**Client:** The target is the Macrodomain Ter protein of Vibrio parahaemolyticus serotype O3:K6.

Target sequence: MKYQQLENLECGWKWKYLIKKWKDGEAITRHIDTSEADAAIAELRRIEHEPTLVLAWIEKHMSEELENKLKQAIRAKRKRHFNAEQVHTKKKSIDLDYRVWEKLSNRANELGCTLSDAIEYLLSEASRSEKASQKVTSIKEDLSKLLSS

Starting minibinder, 71 residues: NGKPFEEMSPRDQHLQETIDFFERRLAYLRRKLAEMDAAGPGAPPEARAHVERNIAEAEGSIAWVKRKLAQ

The two are predicted to dock like this:
């Protein structure tokens, strides 16, 4: 699955997680005022298929108590998705400097995916970052910055 | 297909849920596009083109997941 469609799918998982928590009676917003909380929930319910708005909603409104729980839930869902996607592909071995390998391995663990999937994700991020910036740094940033994050 | 959802493996259940998500997304996007066309010439051309690209991407994702489900 292409990276951009994976992002859309992941935003769908985030949305569904939050809606389920709300339906289970949990407070999912950081707003103490009931009117502000109700308005945030009404907005969330309308934006299921607007990934950018879902991400903005999470940044602005989501309870801080849910940050780690949401990350863990998405990590588990991503692992299930990649396991379900398993394809019969030819594999190639590459030799990496240990420090580079360790950084990639740590990033893959953070993302809850295989090393190959992490590399594919990072390469897609580099391409999108380059496109969005227009005049900001070249493709050369891609590998160095992705590996050092 | 032919099997009830509950009889599918966890892998196939996940893939079917993924198809269902993108089908709901297509319905939303197609409705959005129809609303833009009904609003007349006031809609920016790039906004319509953006929705069209998202429709094509969702269609491609459905086809891709269906191929995985058949494997």
């Amino acid at each position: 699955m292409k990276y951009q469609q994976l992002e859309n799918l992941e935003c769908g998982w985030k949305w569904k997680y939050l809606i389920k928590k709300w339906k289970d009676g949990e407070a999912i917003t950081r707003h103490i005022d009931t009117s502000e909380a109700d308005a945030a929930i009404a907005e969330l319910r309308r934006i299921e298929h607007e990934p950018t708005l879902v991400l903005a909603w999470i940044e602005k409104h989501m309870s801080e108590e849910l940050e780690n729980k949401l990350k863990q839930a998405i990590r588990a869902k991503r692992k299930r998705h990649f396991n379900a996607e398993q394809v019969h592909t030819k594999k190639k071995s590459i030799d990496l400097d240990y420090r580079v390998w360790e950084k990639l391995s740590n990033r893959a663990n953070e993302l809850g995916c295989t090393l190959s999937d992490a590399i594919e994700y990072l390469l897609s991020e580099a391409s999108r970052s380059e496109k969005a910036s227009q005049k900001v740094t070249s493709i050369k940033e891609d590998l160095s910055k992705l590996l050092s994050s | 297909n032919g099997k009830p959802f509950e009889e599918m493996s966890p892998r196939d259940q996940h893939l079917q849920e993924t198809i269902d998500f993108f089908e709901r997304r297509l319905a939303y996007l197609r409705r959005k596009l129809a609303e833009m066309d009904a609003a007349g010439p006031g809609a920016p051309p790039e906004a319509r083109a953006h929705v069209e690209r998202n429709i094509a991407e969702a269609e491609g994702s459905i086809a891709w997941v269906k191929r995985k489900l058949a494997q």

How does the binder sit?

**Consultant:** All structures and binding outcomes here are computed, not measured. Binder helix 1 makes most of the contacts. At one end, its R11, H14, L15 and E17 meet the target helix bearing K77, H81 and A84. Midway, binder T18, F21 and F22 cover the area around target Q5 and L9. Farther along, binder R24, R25, Y28 and K32 face the target loop of E48, H49 and E50. Helix 2 adds E57 against target Q5, and W64 against target M1 and E85.

**Client:** Binder F22 rests on target M1 and Q5. What does F22->W do?

**Consultant:** The mutant is about as likely to bind, by the model, so F22 stays. Tryptophan keeps target Q5 and trades M1 for L9, suggesting room for either aromatic ring.

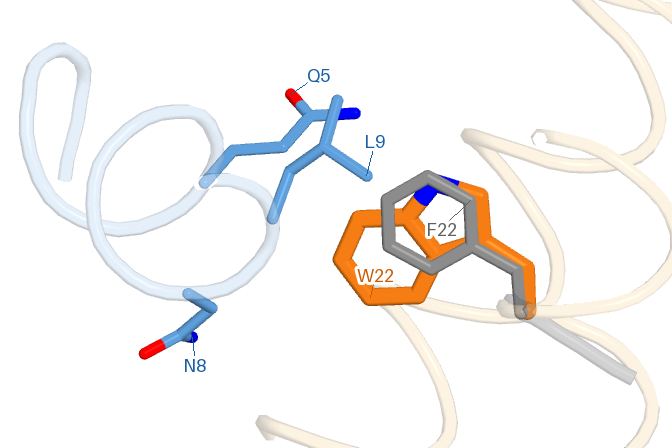
F22->W near target Q5, N8 and L9, with the old side chain gray, the new one orange and target residues blue. Throughout, dashed lines are the polar contacts of just the one model drawn; some don't hold up in repeat predictions, and the text doesn't count them.

**Client:** What about R25->E with A58->F? Binder R25 lies against target H49 and hydrogen-bonds to its backbone, while A58 grazes target Q5.

**Consultant:** The pair is strongly disfavored by the calculation. No reliable pose emerges, and this mutant alone cannot separate the swaps.

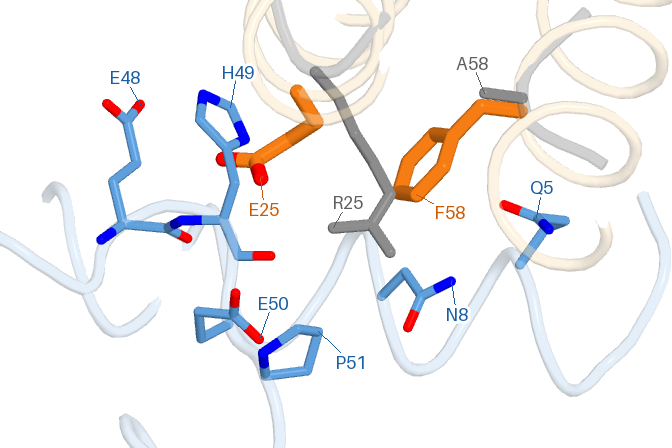
R25->E and A58->F with target Q5, N8 and E48 through P51.

**Client:** And R25->E alone, at that same contact with target H49?

**Consultant:** It is computed to be highly unfavorable too, again without a dependable pose, so this swap suffices for a large loss. Glutamate cannot donate arginine's hydrogen bond, and target E48 and E50 probably repel it.

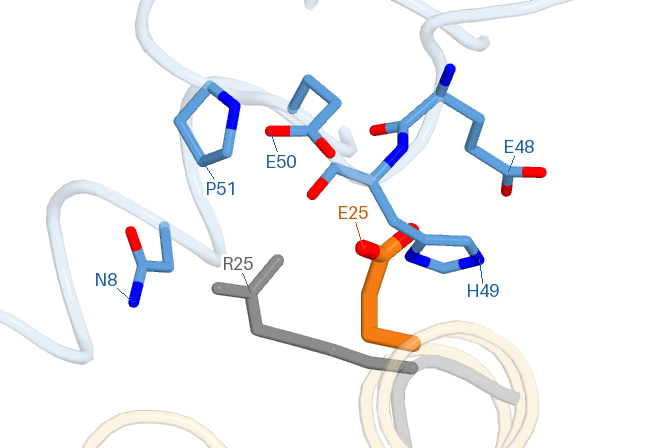
R25->E beside target N8, E48, H49, E50 and P51.

**Client:** Binder H14 touches target K77, R80 and H81, hydrogen-bonding to the last. How does H14->Y fare?

**Consultant:** The calculation is indifferent, and H14 remains. Tyrosine keeps target R80 and the bond to H81, leaves K77, and reaches W13 and A84. Either polar ring seems to serve.

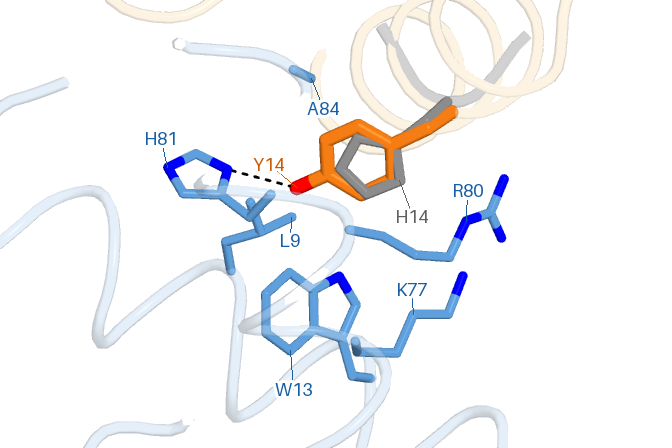
H14->Y among target W13, K77, R80, H81 and A84.

**Client:** Suppose Y28->N comes with K32->V. Binder Y28 lies on target H49 and E50 and hydrogen-bonds to E50, which also forms a salt bridge with binder K32.

**Consultant:** That mutant is far less likely to bind, by the model, and its placement is uncertain. Losing both a ring and a positive charge plausibly loosens the hold on the acidic loop, though each swap's share is unknown.

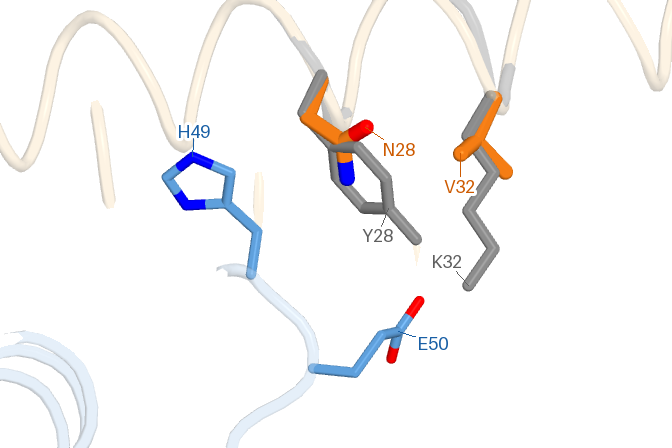
Y28->N and K32->V opposite target H49 and E50.

**Client:** What if R25->L replaces the arginine that bonds to the backbone of target H49?

**Consultant:** It is disfavored by the calculation. Leucine touches target N8 and H49 but makes no hydrogen bond. Since glutamate fares worse still, I infer that both hydrogen bonding and charge matter here.

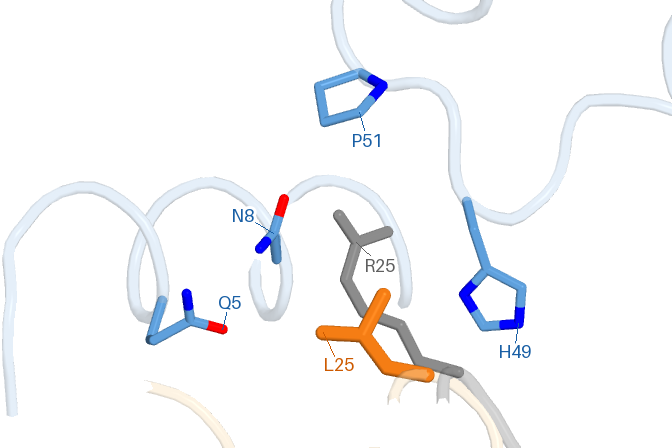
R25->L near target Q5, N8, H49 and P51.

**Client:** Binder L15 sits against target A84. Does L15->M change anything?

**Consultant:** It is computed to be roughly neutral and is not kept. Methionine touches target E85 as well as A84, with no evident benefit from the extra reach.

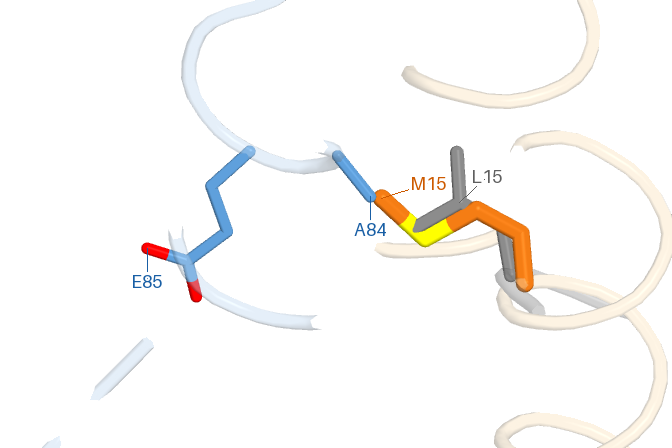
L15->M beside target A84 and E85.

**Client:** And L15->A, at the same contact with target A84?

**Consultant:** By the model, this mutant is less likely to bind. Alanine has no consistent target contact, so the position apparently needs a side chain long enough to span the gap.

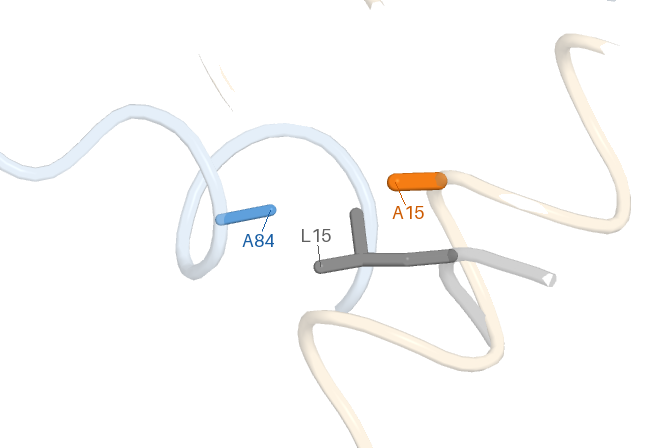
L15->A facing target A84.

**Client:** How about F22->S, replacing the ring on target M1 and Q5?

**Consultant:** The swap is computed to be unfavorable. Serine only brushes target L9, and binder F21 loses touch with target N8. A small polar group probably leaves bare a surface that phenylalanine or tryptophan covers.

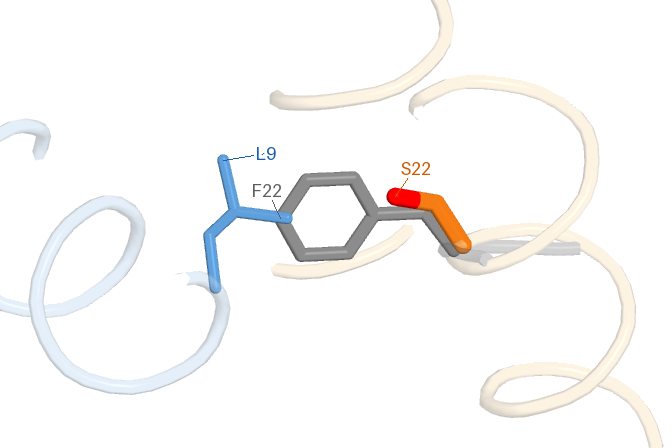
F22->S near target L9.

**Client:** Binder F21 nestles among target N8, L9, G12 and H49, while binder K68 skims target E85. What of F21->L with K68->Y?

**Consultant:** Together they are heavily disfavored by the calculation, with no trustworthy pose. Leucine may underfill the space over the target's glycine, but K68->Y could also contribute.

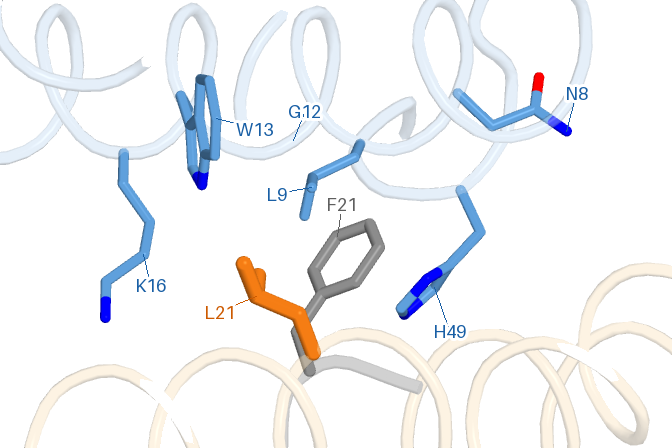
F21->L among target N8, L9, G12 and H49.

**Client:** Binder E57 touches target Q5 and hydrogen-bonds to it. What happens with E57->A?

**Consultant:** Predicted binding is essentially unchanged, and E57 stays. Alanine still touches target Q5, so the hydrogen bond looks dispensable.

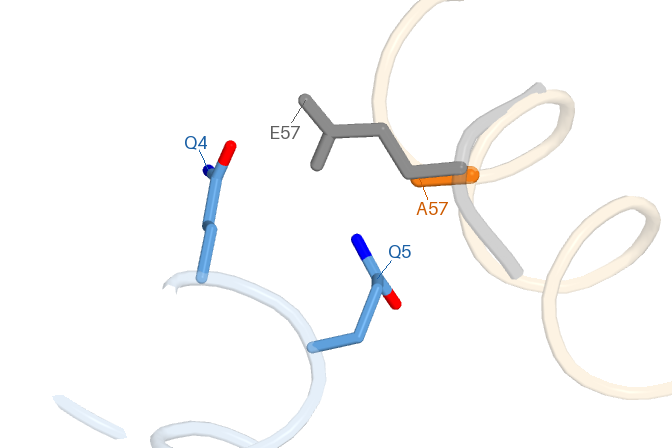
E57->A beside target Q4 and Q5.

**Client:** What does F21->W do where the phenyl ring meets target N8, L9, G12 and H49?

**Consultant:** This mutant is more likely to bind, by the model, and becomes the best design so far. Tryptophan keeps those neighbors, and binder K68 gains a hydrogen bond to the backbone of target E85. Target G12 has no side chain, so it may leave a hollow that the broader ring fills more fully.

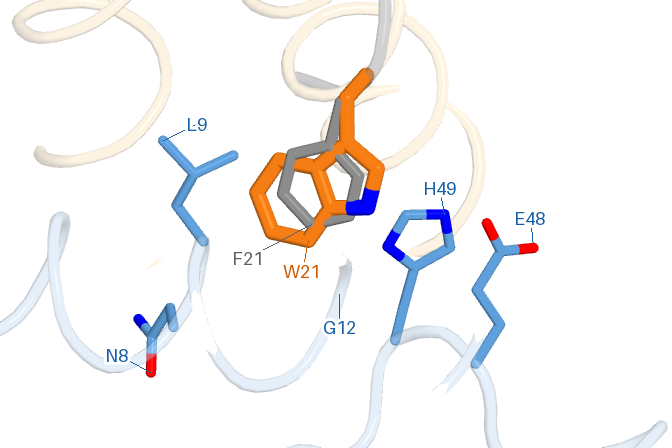
F21->W among target N8, L9, G12, E48 and H49.

**Client:** With W21 carried forward, consider F22->R and K68->I. Binder F22 contacts target M1 and Q5, and K68 has that bond to target E85.

**Consultant:** The combination is computed to be very unfavorable. Arginine scarcely reaches target Q5 and L9, and isoleucine makes no lasting contact. Binder R25 and W64 also lose their packing against target H49 and E85, respectively. A charge may suit the ring's site poorly, but the lost hydrogen bond could matter too.

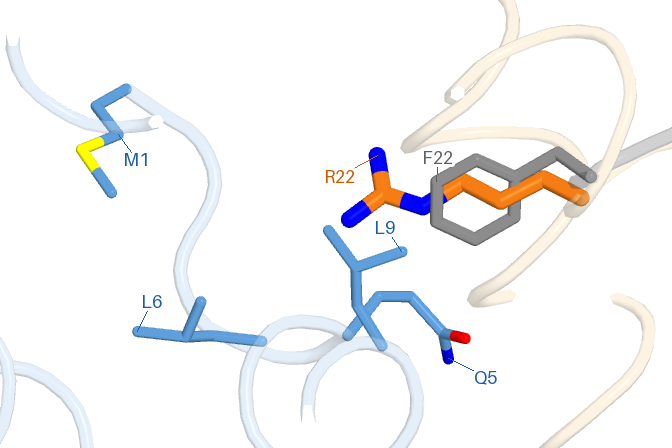
F22->R near target M1, Q5, L6 and L9.

**Client:** And R24->K with W64->R? In the best design so far, binder R24 only grazes target E48 and H49, while W64 rests on target M1 and E85.

**Consultant:** These swaps are disfavored by the calculation. Lysine brushes target H49, and the new arginine forms a salt bridge with target E85 but leaves M1. That bridge may not repay the lost nonpolar contact, though neither swap is isolated.

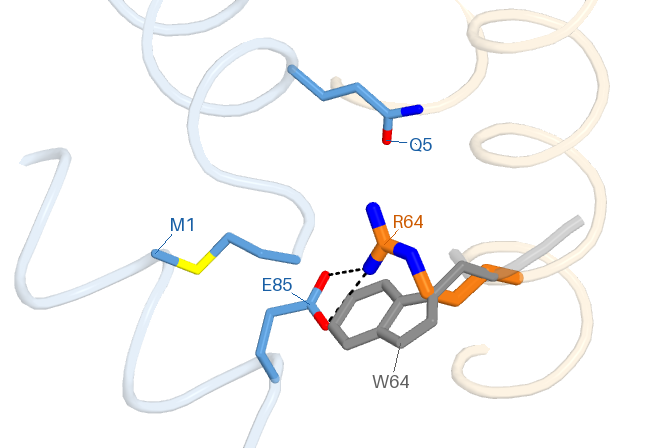
W64->R with target M1, Q5 and E85.

**Client:** Binder R11 touches target A84 and bonds to its backbone, and F22 lies on target M1 and Q5. What follows from R11->H plus F22->M?

**Consultant:** The mutant is less likely to bind, by the model. The binder shifts, with histidine touching target N83 and bonding to the backbone of target R80, and methionine meeting target L9. Binder W21 gains a hydrogen bond to target E48, but binder E57, W64 and K68 each lose an interaction. Disturbing helix 2 may be the cost, and either swap could cause it.

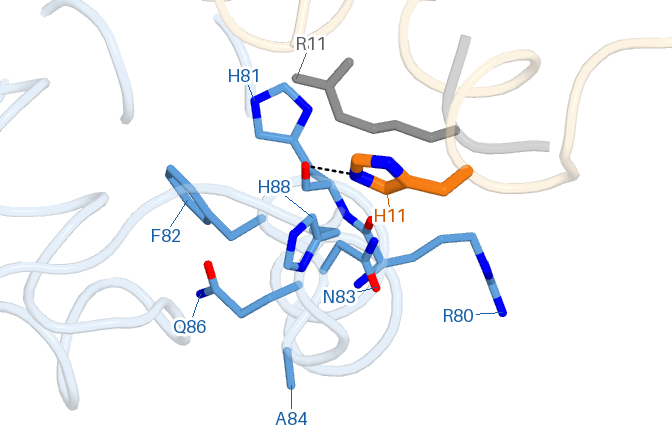
R11->H near target R80, N83 and A84.

**Client:** How does E57->L fare, given the glutamate's hydrogen bond to target Q5?

**Consultant:** It comes out about even in the calculation and is not adopted. Leucine lies against target Q5, which now hydrogen-bonds to binder S61. As with alanine, the position seems tolerant.

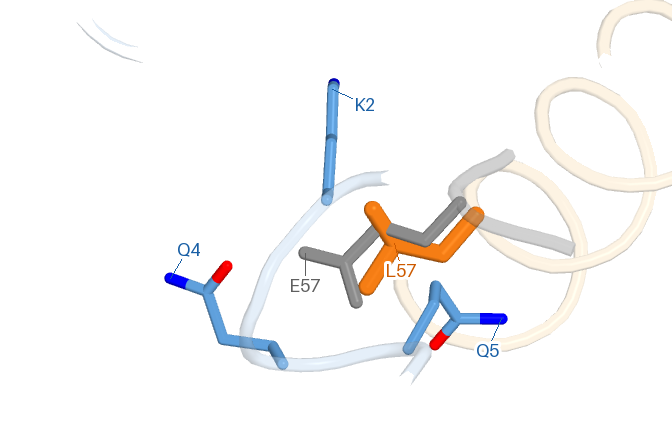
E57->L beside target K2, Q4 and Q5.

**Client:** What about Y28->R with W64->V? Binder Y28 engages target H49 and E50, and W64 covers target M1 and E85.

**Consultant:** By the model, the result is much less likely to bind. With no credible pose, contacts cannot explain it. Removing aromatic rings from separate patches may be too costly, but I cannot divide the blame.

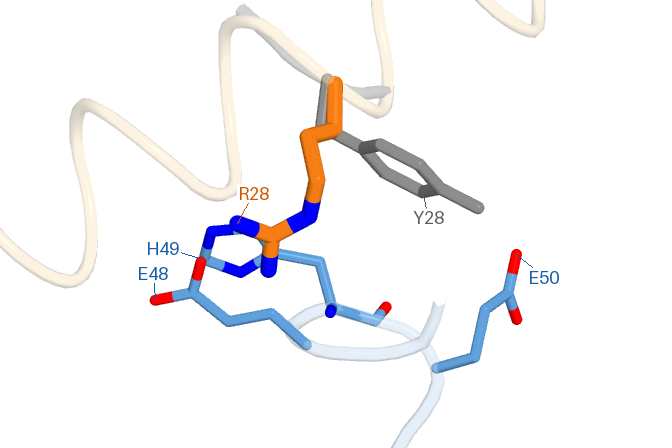
Y28->R opposite target E48, H49 and E50.

**Client:** Binder S61 lightly touches target M1 and Q5, and V65 just reaches target M1. What do S61->A and V65->T give?

**Consultant:** The pair is favored by the calculation and joins W21 in the best design so far. Alanine settles against target Q5, while threonine still only grazes target M1. Binder W21 gains a hydrogen bond to target E48, binder F22 reaches target L9, and the side chain of binder E57 moves from target Q5 to Q4. The helices may seat more snugly, though neither swap can take the credit alone.

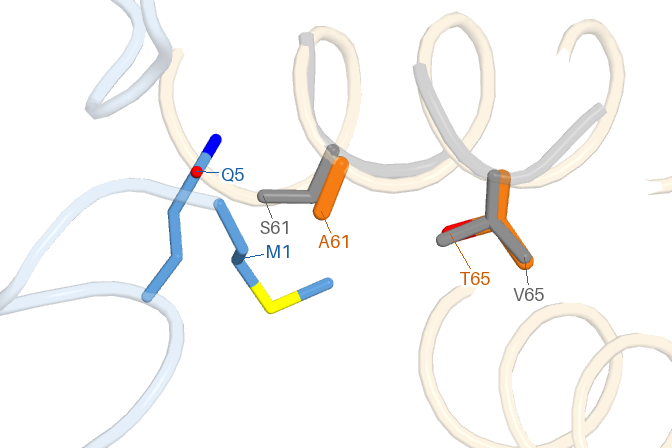
S61->A and V65->T beside target M1 and Q5.

**Client:** Which design is best overall?

**Consultant:** The one carrying F21->W, S61->A and V65->T. It is more likely to bind than the start, by the model, and its interface is confidently predicted.

Final sequence: NGKPFEEMSPRDQHLQETIDWFERRLAYLRRKLAEMDAAGPGAPPEARAHVERNIAEAEGAIAWTKRKLAQ

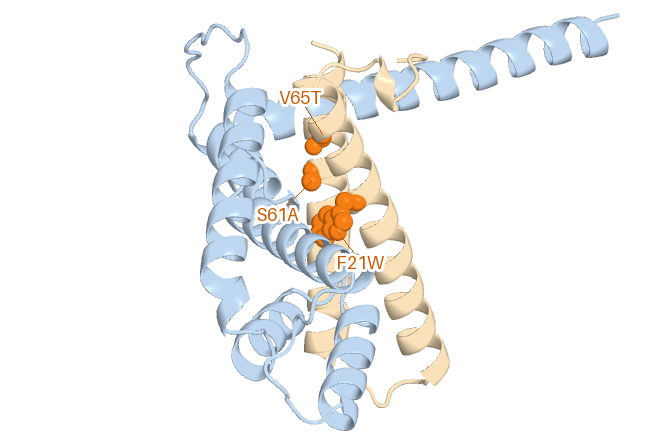
The final complex, with the target pale blue, the binder pale orange and side chains that differ from the start as orange spheres.

**Client:** So what does this target want from a binder?

**Consultant:** The predictions favor an aromatic center on binder helix 1, with tryptophan at 21 over target N8, L9, G12 and H49, and phenylalanine or tryptophan at 22. Facing the target's acidic loop, they favor arginine at binder 25 and, judging only from paired swaps, Y28 and K32. Near target H81 and A84, binder 14 accepts histidine or tyrosine, and 15 needs the reach of leucine or methionine. On helix 2, position 57 is permissive, A61 and T65 are favored together, and W64 appears worth keeping, again on paired evidence.

The predictions argue against glutamate or leucine at binder 25, alanine at 15 and serine at 22. They also disfavor every mutant that replaces an aromatic ring at 21, 22, 28 or 64 with a nonaromatic side chain, although most of those carry a second swap.